Mutations in a minibinder against a HipA domain protein

The target is a bacterial HipA N-terminal subdomain 1 domain-containing protein.

Target sequence: MKKIGRVFFRDTYAGKIEQADGAYQFTYDPEYLDRVDSHPISLTLPLRRDPYVEKTMIPFFDGLIPEGWLLNLAVKNWKIDRRDRMTLLLTLCEDCIGAVKIVNVSEEN

Starting binder sequence: SEEDKISLEELERLLEIARKTRVILEEVEKEADAAFESGTYTLETDLKYEKARNRFNKAVAFLRLIKKDGGKSLQNEAARELYEREAPKFL

Here is the predicted structure of the unmutated complex.
């Protein structure tokens, strides 16, 4: 199953975060990159056409995921594997306050 | 089971985390706004603001999830009463 999140910056679609083939990938949307007023979703993720690809969750997105006591609460109450960073992101970070919002668009197989 | 649900004590702690992180976020946001206006906004400024926002959002996310399930994740009536009184302040 491929897990995918649509990433919005200030309510404008900016790109997608996905987990497939043992890797995590963030790709800015080409139309977002072409906007005259586009801003990187984080200064740690400068605007570029090439995807950001990592074997572990990309640090910016991993920083959105609860840790410590809060992570334990999530695991207990919603029964999510603490190692499943993508499910944690898509479940817990959907309605974040601030400039970045992530919408789960994963398909059920 | 009932032990898997969010207890009154856990909800009290969650709300306290949300209160404390909101105060810090408000302070850091003022600093970031001032740095932006004065042309002194740096990567360090951005990461500090991002960190403060993420800490607040982590607590509030649980309050939103509790709302989505209509309070079914709360262990008892006392927890539900506290939630109804305090959580809307963050939502």
């Amino acid at each position: 199953m491929k897990k995918i999140g649509r990433v919005f910056f200030r309510d404008t679609y900016a790109g997608k975060i996905e987990q497939a083939d043992g890797a995590y990938q963030f790709t800015y949307d080409p139309e977002y990159l072409d906007r005259v007023d586009s801003h990187p979703i984080s200064l740690t993720l400068p605007l570029r056409r090439d995807p950001y690809v990592e074997k572990t969750m990309i640090p910016f997105f991993d920083g959105l995921i609860p840790e410590g006591w809060l992570l334990n609460l999530a695991v207990k109450n919603w029964k999510i594997d603490r190692r499943d960073r993508m499910t944690l992101l898509l479940t817990l970070c959907e309605d974040c306050i601030g400039a970045v919002k992530i919408v789960n668009v994963s398909e059920e197989n | 089971s009932e032990e898997d649900k969010i207890s009154l004590e856990e909800l009290e702690r969650l709300l306290e985390i949300a209160r404390k992180t909101r105060v810090i976020l408000e302070e850091v946001e003022k600093e970031a706004d001032a740095a932006f206006e004065s042309g002194t906004y740096t990567l360090e400024t951005d990461l500090k603001y991002e960190k403060a926002r993420n800490r607040f959002n982590k607590a509030v996310a649980f309050l939103r999830l509790i709302k989505k399930d209509g309070g079914k994740s709360l262990q008892n009536e006392a927890a539900r009463e506290l939630y109804e009184r305090e959580a809307p302040k963050f939502l």

All structures and effects on binding described here are computed, and none has been tested by experiment.

What do R13->M and I17->V, in the binder's first helix, do to the starting design?

Result: Predicted affinity falls sharply, so the start remains the baseline, the best design so far. M13 still rests against target W69, but the shorter V17 hardly reaches it, and binder E10 loses its contact there. Thinner coverage of this tryptophan may be the cause, though neither mutation is tested alone.

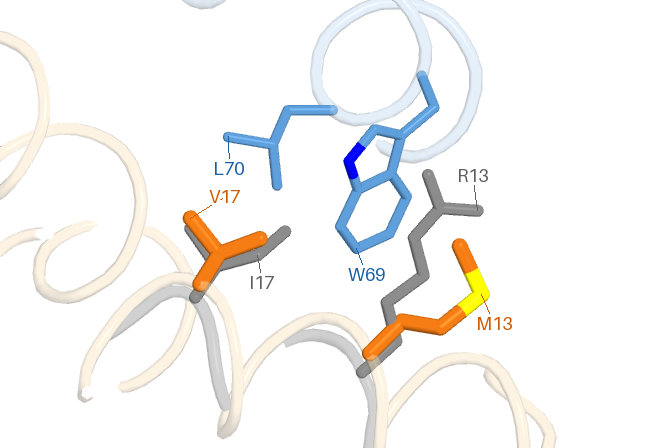
R13->M and I17->V near target W69 and L70, with old side chains gray, new ones orange and target residues blue. In every panel, a dashed line is a polar contact in that particular model; only those that persist from model to model count as bonds in the text.

How does N54->D in the second helix fare?

Result: It is predicted to weaken binding, and N54 stays. The asparagine hydrogen-bonds to the backbone of target G63, while aspartate finds no lasting partner. The site probably needs the amide's hydrogen-bond donor, which aspartate lacks.

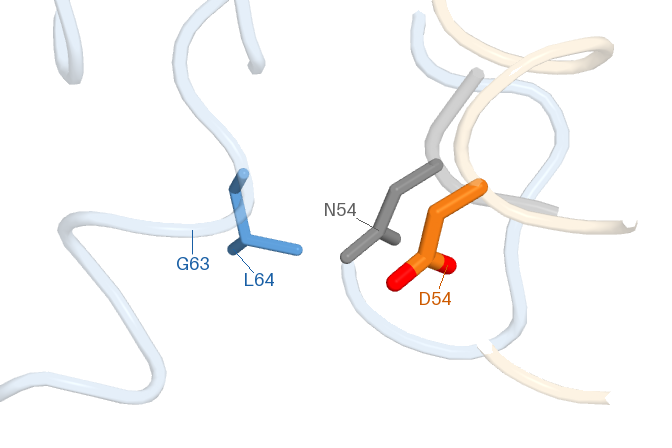
N54->D beside target G63 and L64.

What happens with E3->H in the binder's opening loop?

Result: Predicted affinity is about the same, and E3 is retained. Both side chains merely graze target K76, which suggests there is little to gain or lose.

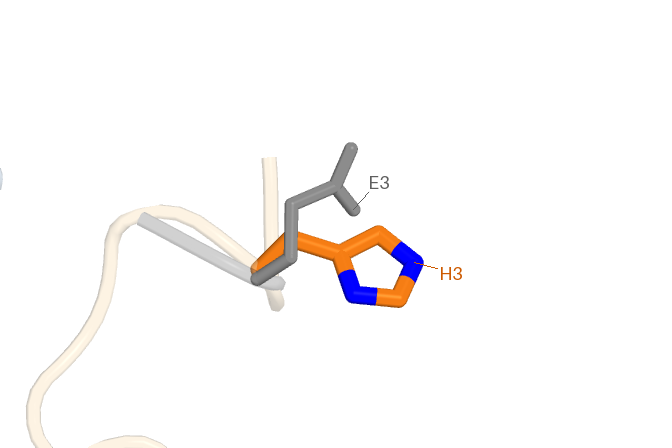
E3->H, with no target residue near enough to draw.

What is the effect of K58->H in the second helix?

Result: The mutation is predicted to strengthen binding and enters the baseline. Lysine forms a salt bridge with target E67 and a hydrogen bond to the G63 backbone. Histidine gives up the bridge but bonds to the backbone of target G63, L64 and I65. Its compact polar ring seems to suit this stretch of main chain better than a long charged side chain.

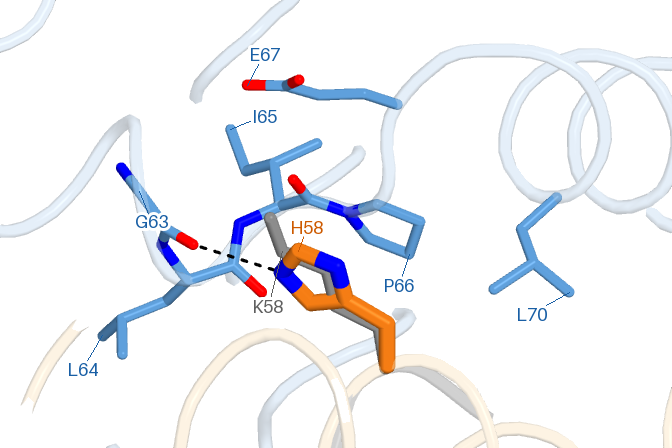
K58->H among target G63, L64, I65, P66, E67 and L70.

What if E10->K and K68->E reverse a charge on each helix?

Result: The pair is predicted to diminish binding greatly and is dropped. E10's salt bridge to target K76 and K68's to target E94 both vanish. K10 only brushes target W69 and L73, and E68 sits near the likewise negative target D95. Mismatched charge is a likely cause, though each mutation's share is unknown.

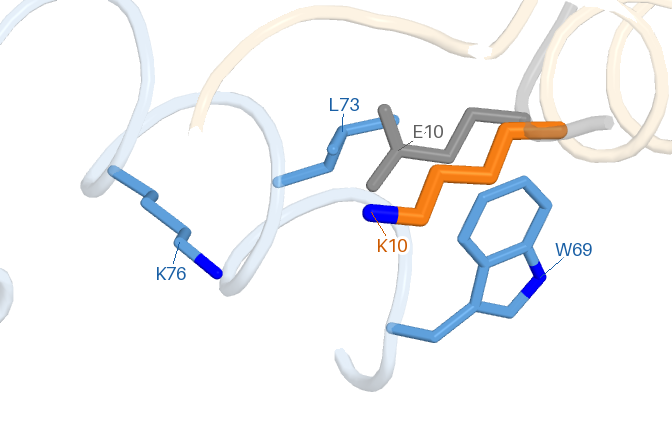
E10->K beside target W69, L73 and K76.

How does the loop mutation S73->Y compare?

Result: Predicted binding hardly changes, and S73 stays. Serine skims target N77, whereas tyrosine lies against target W78. The added contact brings no evident benefit.

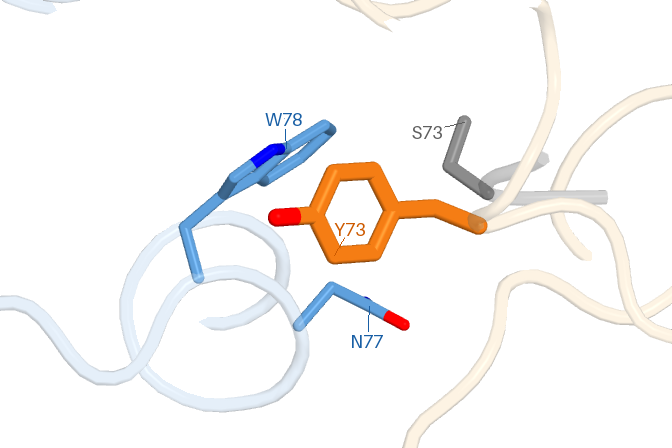
S73->Y near target N77 and W78.

What comes of L25->F in the first helix with A59->P in the second?

Result: Predicted affinity rises, and both are carried forward. F25 reaches target I97, where leucine had no stable contact, and P59 settles against target L70, which alanine scarcely met. Extra hydrophobic burial may outweigh proline's usual cost in a helix, but this mutant does not separate the two mutations.

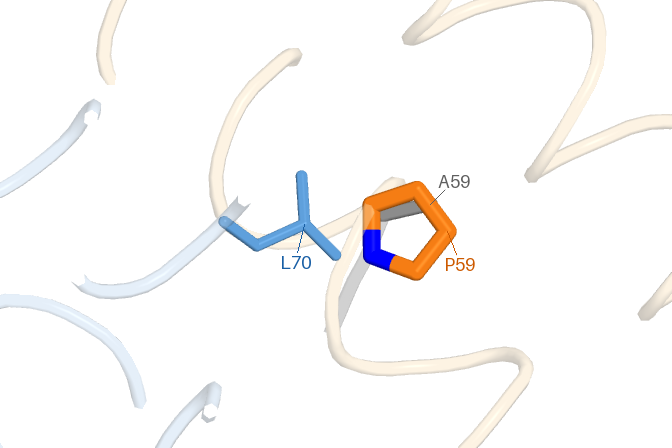
A59->P beside target L70.

What about R13->V in the first helix, with L43->A and E50->D in the second?

Result: Predicted affinity falls steeply, and none is kept. V13 still meets target W69, but binder A43 nearly loses touch with target L43. D50 preserves the hydrogen bond to target S42 while losing glutamate's contact with F60. All three side chains are shorter, so looser packing is a plausible joint explanation.

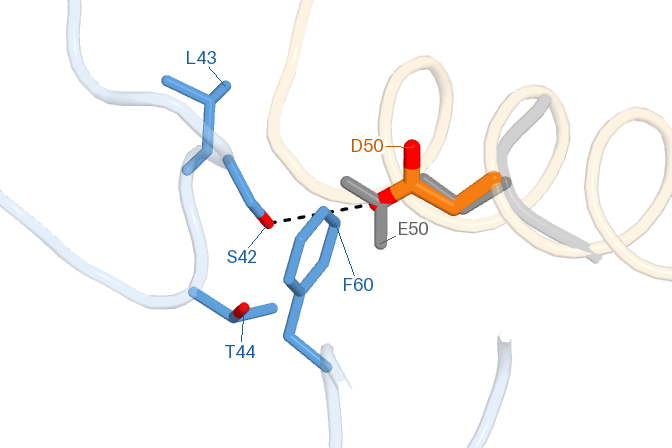
E50->D with target S42, L43, T44 and F60.

Does N57->S in the second helix alter binding?

Result: Predicted affinity holds roughly steady, and N57 remains. Serine loses contact with target C96 but still lies against I97 and hydrogen-bonds to its backbone, which may be what matters here.

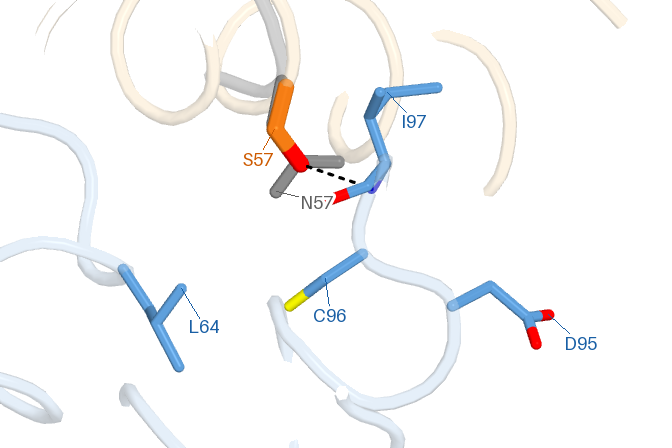
N57->S near target L64, D95, C96 and I97.

And R64->K, farther along that helix?

Result: The mutant is about level with the baseline in predicted binding and is not adopted. Lysine reproduces arginine's salt bridge and backbone hydrogen bond with target D95, so either positive side chain appears to serve.

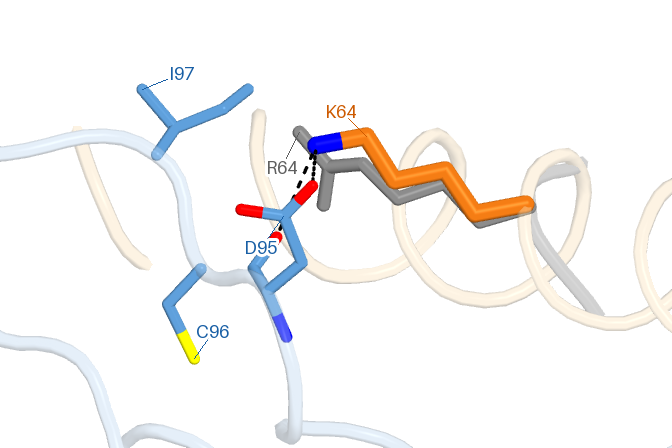
R64->K near target D95, C96 and I97.

What follows from combining F25->L in the first helix with N57->S and F62->M in the second?

Result: Predicted binding is essentially unchanged, so the baseline stands. L25 lets go of target I97, while S57 keeps its bond to that residue's backbone. M62 touches target L73, A74 and W78, as phenylalanine does, and adds L70. F25 may be dispensable, unless another mutation masks its loss.

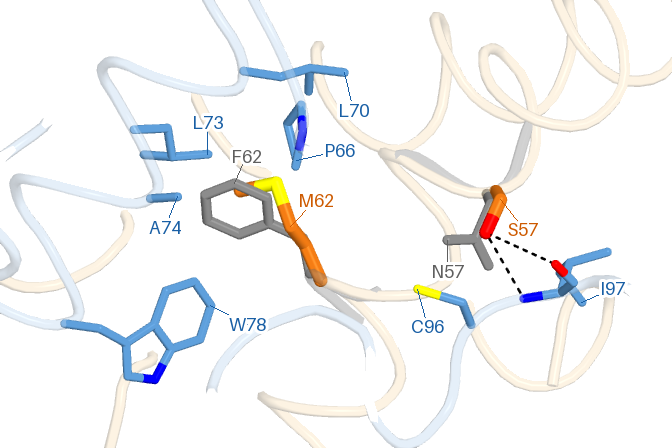
F62->M and N57->S with target P66, L70, L73, A74, W78, C96 and I97.

How does the second helix take L43->K?

Result: This is predicted to weaken binding, and leucine stays. Binder L43 nestles against target L43; lysine makes only glancing contact, and binder Y41 loses its hold there too. A charged side chain probably suits this nonpolar spot poorly.

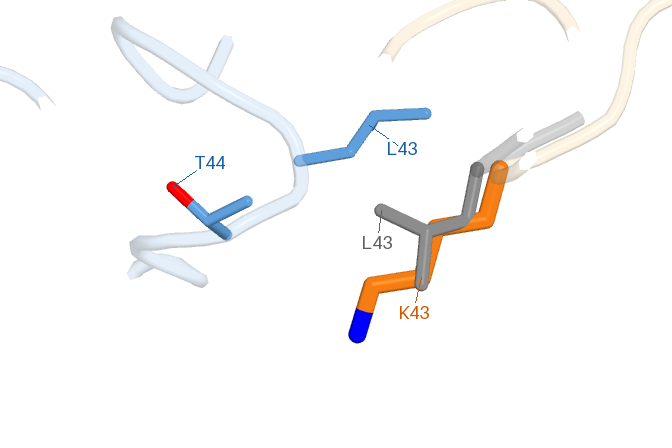
Binder L43->K beside target L43 and T44.

What does D4->N do in the opening loop?

Result: It leaves predicted affinity much as it was and is set aside. Aspartate's salt bridge to target K79 gives way to faint contacts with K76, N77 and K79. A bridge from a potentially mobile loop may be worth little.

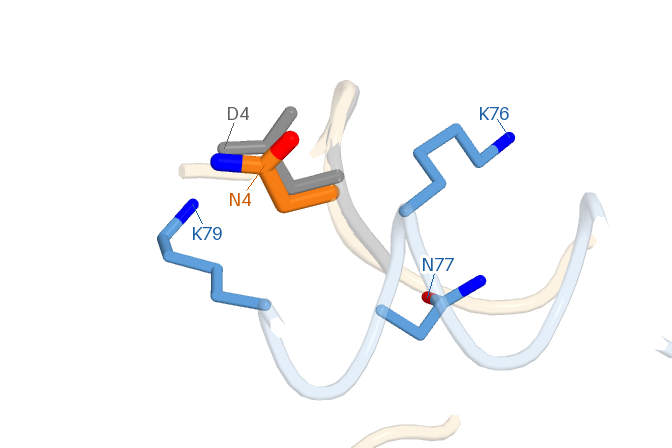
D4->N near target K76, N77 and K79.

How do F62->I, R64->K and L65->M perform together in the second helix?

Result: They are predicted to boost binding, and all three join the baseline. I62 trades target L73 for L70 while keeping A74 and W78. K64 retains the bridge to target D95, and M65 meets target W78, T91 and L92 as leucine did. Binder D69 gains a hydrogen bond to target W78. Since R64->K alone is neutral, a better fit around W78 seems likely, though no single mutation can be credited.

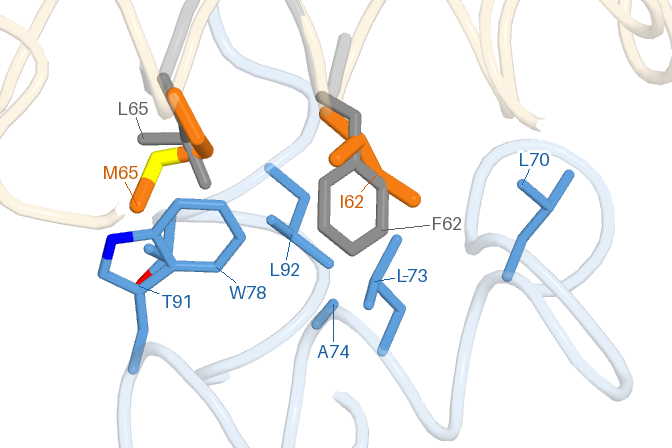
F62->I and L65->M among target L70, L73, A74, W78, T91 and L92.

What changes with R53->Q in the second helix?

Result: Predicted affinity scarcely moves, and R53 is retained. Arginine lies against target I97, whereas glutamine only skims I97 and G98. Binder F25, Y41 and D46 also lose interactions; the contacts do not explain why this costs so little.

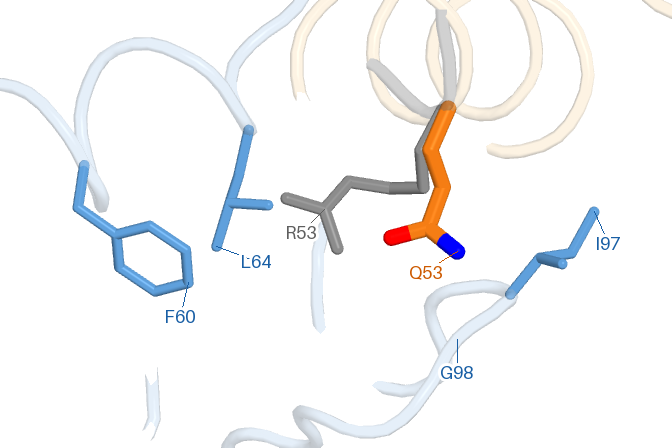
R53->Q with target F60, L64, I97 and G98.

What about K5->E in the opening loop, E10->M in the first helix and D46->N in the second?

Result: Binding is predicted to stay similar, and the baseline holds. Position 5 remains at the fringe of target N77, M10 keeps the contact with target W69, and N46 still bonds to the backbone of target L43. These contacts apparently do not require the original charges.

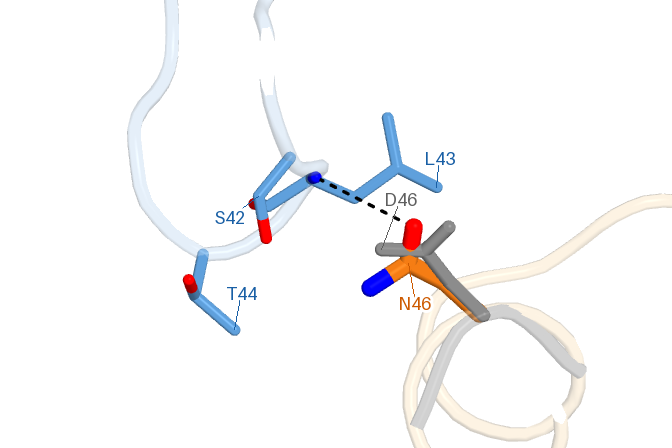
D46->N near target S42, L43 and T44.

How does D4->N behave when paired with E10->I?

Result: No clear shift in affinity is predicted, and neither is kept. The N4 backbone hydrogen-bonds to target N77, and I10 touches target L73 as well as W69, while binder I62 loses target L70. These changes may offset each other.

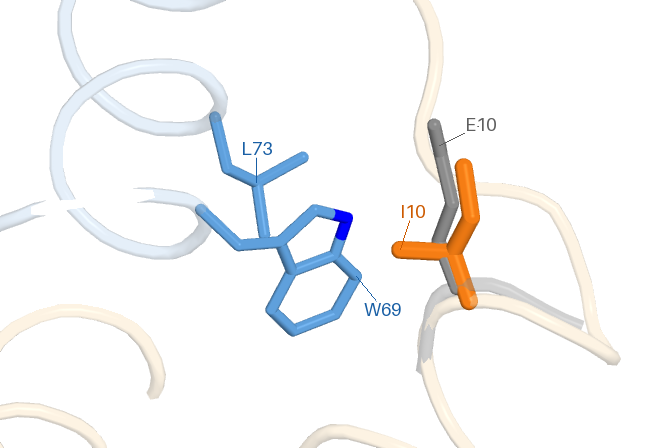
E10->I beside target W69 and L73.

The best design overall carries L25->F, K58->H, A59->P, F62->I, R64->K and L65->M. It is predicted to bind far better than the start, with a confidently modeled interface.

Its sequence: SEEDKISLEELERLLEIARKTRVIFEEVEKEADAAFESGTYTLETDLKYEKARNRFNHPVAILKMIKKDGGKSLQNEAARELYEREAPKFL

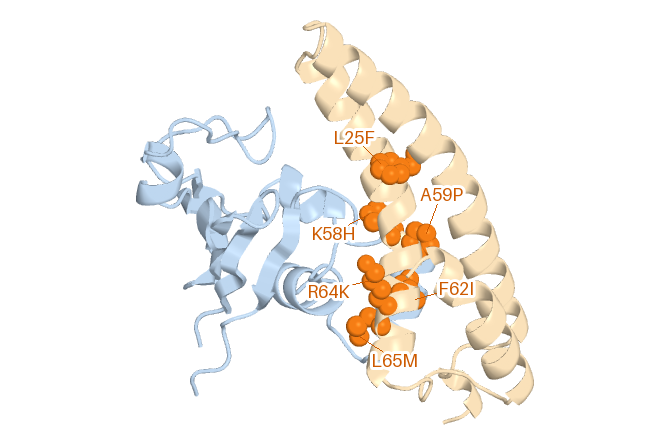
The whole final complex, with the target pale blue, the binder pale orange and side chains that differ from the start as orange spheres.

What does this target want from a binder?

The predictions favor an interface carried mainly by the second helix, with hydrogen-bond donors N54 and H58 facing the target backbone from G63 to I65. Around them they favor nonpolar side chains: binder L43 against target L43, I17 against target W69, and P59, I62 and M65 across target L70, W78 and L92. Positive residues at binder positions 64 and 68 complement target D95 and E94. The opening loop is tolerant, as are binder positions 53 and 57 near target I97, and position 10 accepts glutamate or a hydrophobic residue.

The predictions disfavor aspartate at binder position 54 and lysine at 43. On the evidence of combined mutations, they also argue against reversing the charges at 10 and 68, or shortening the side chains that cover target W69, L43 and F60.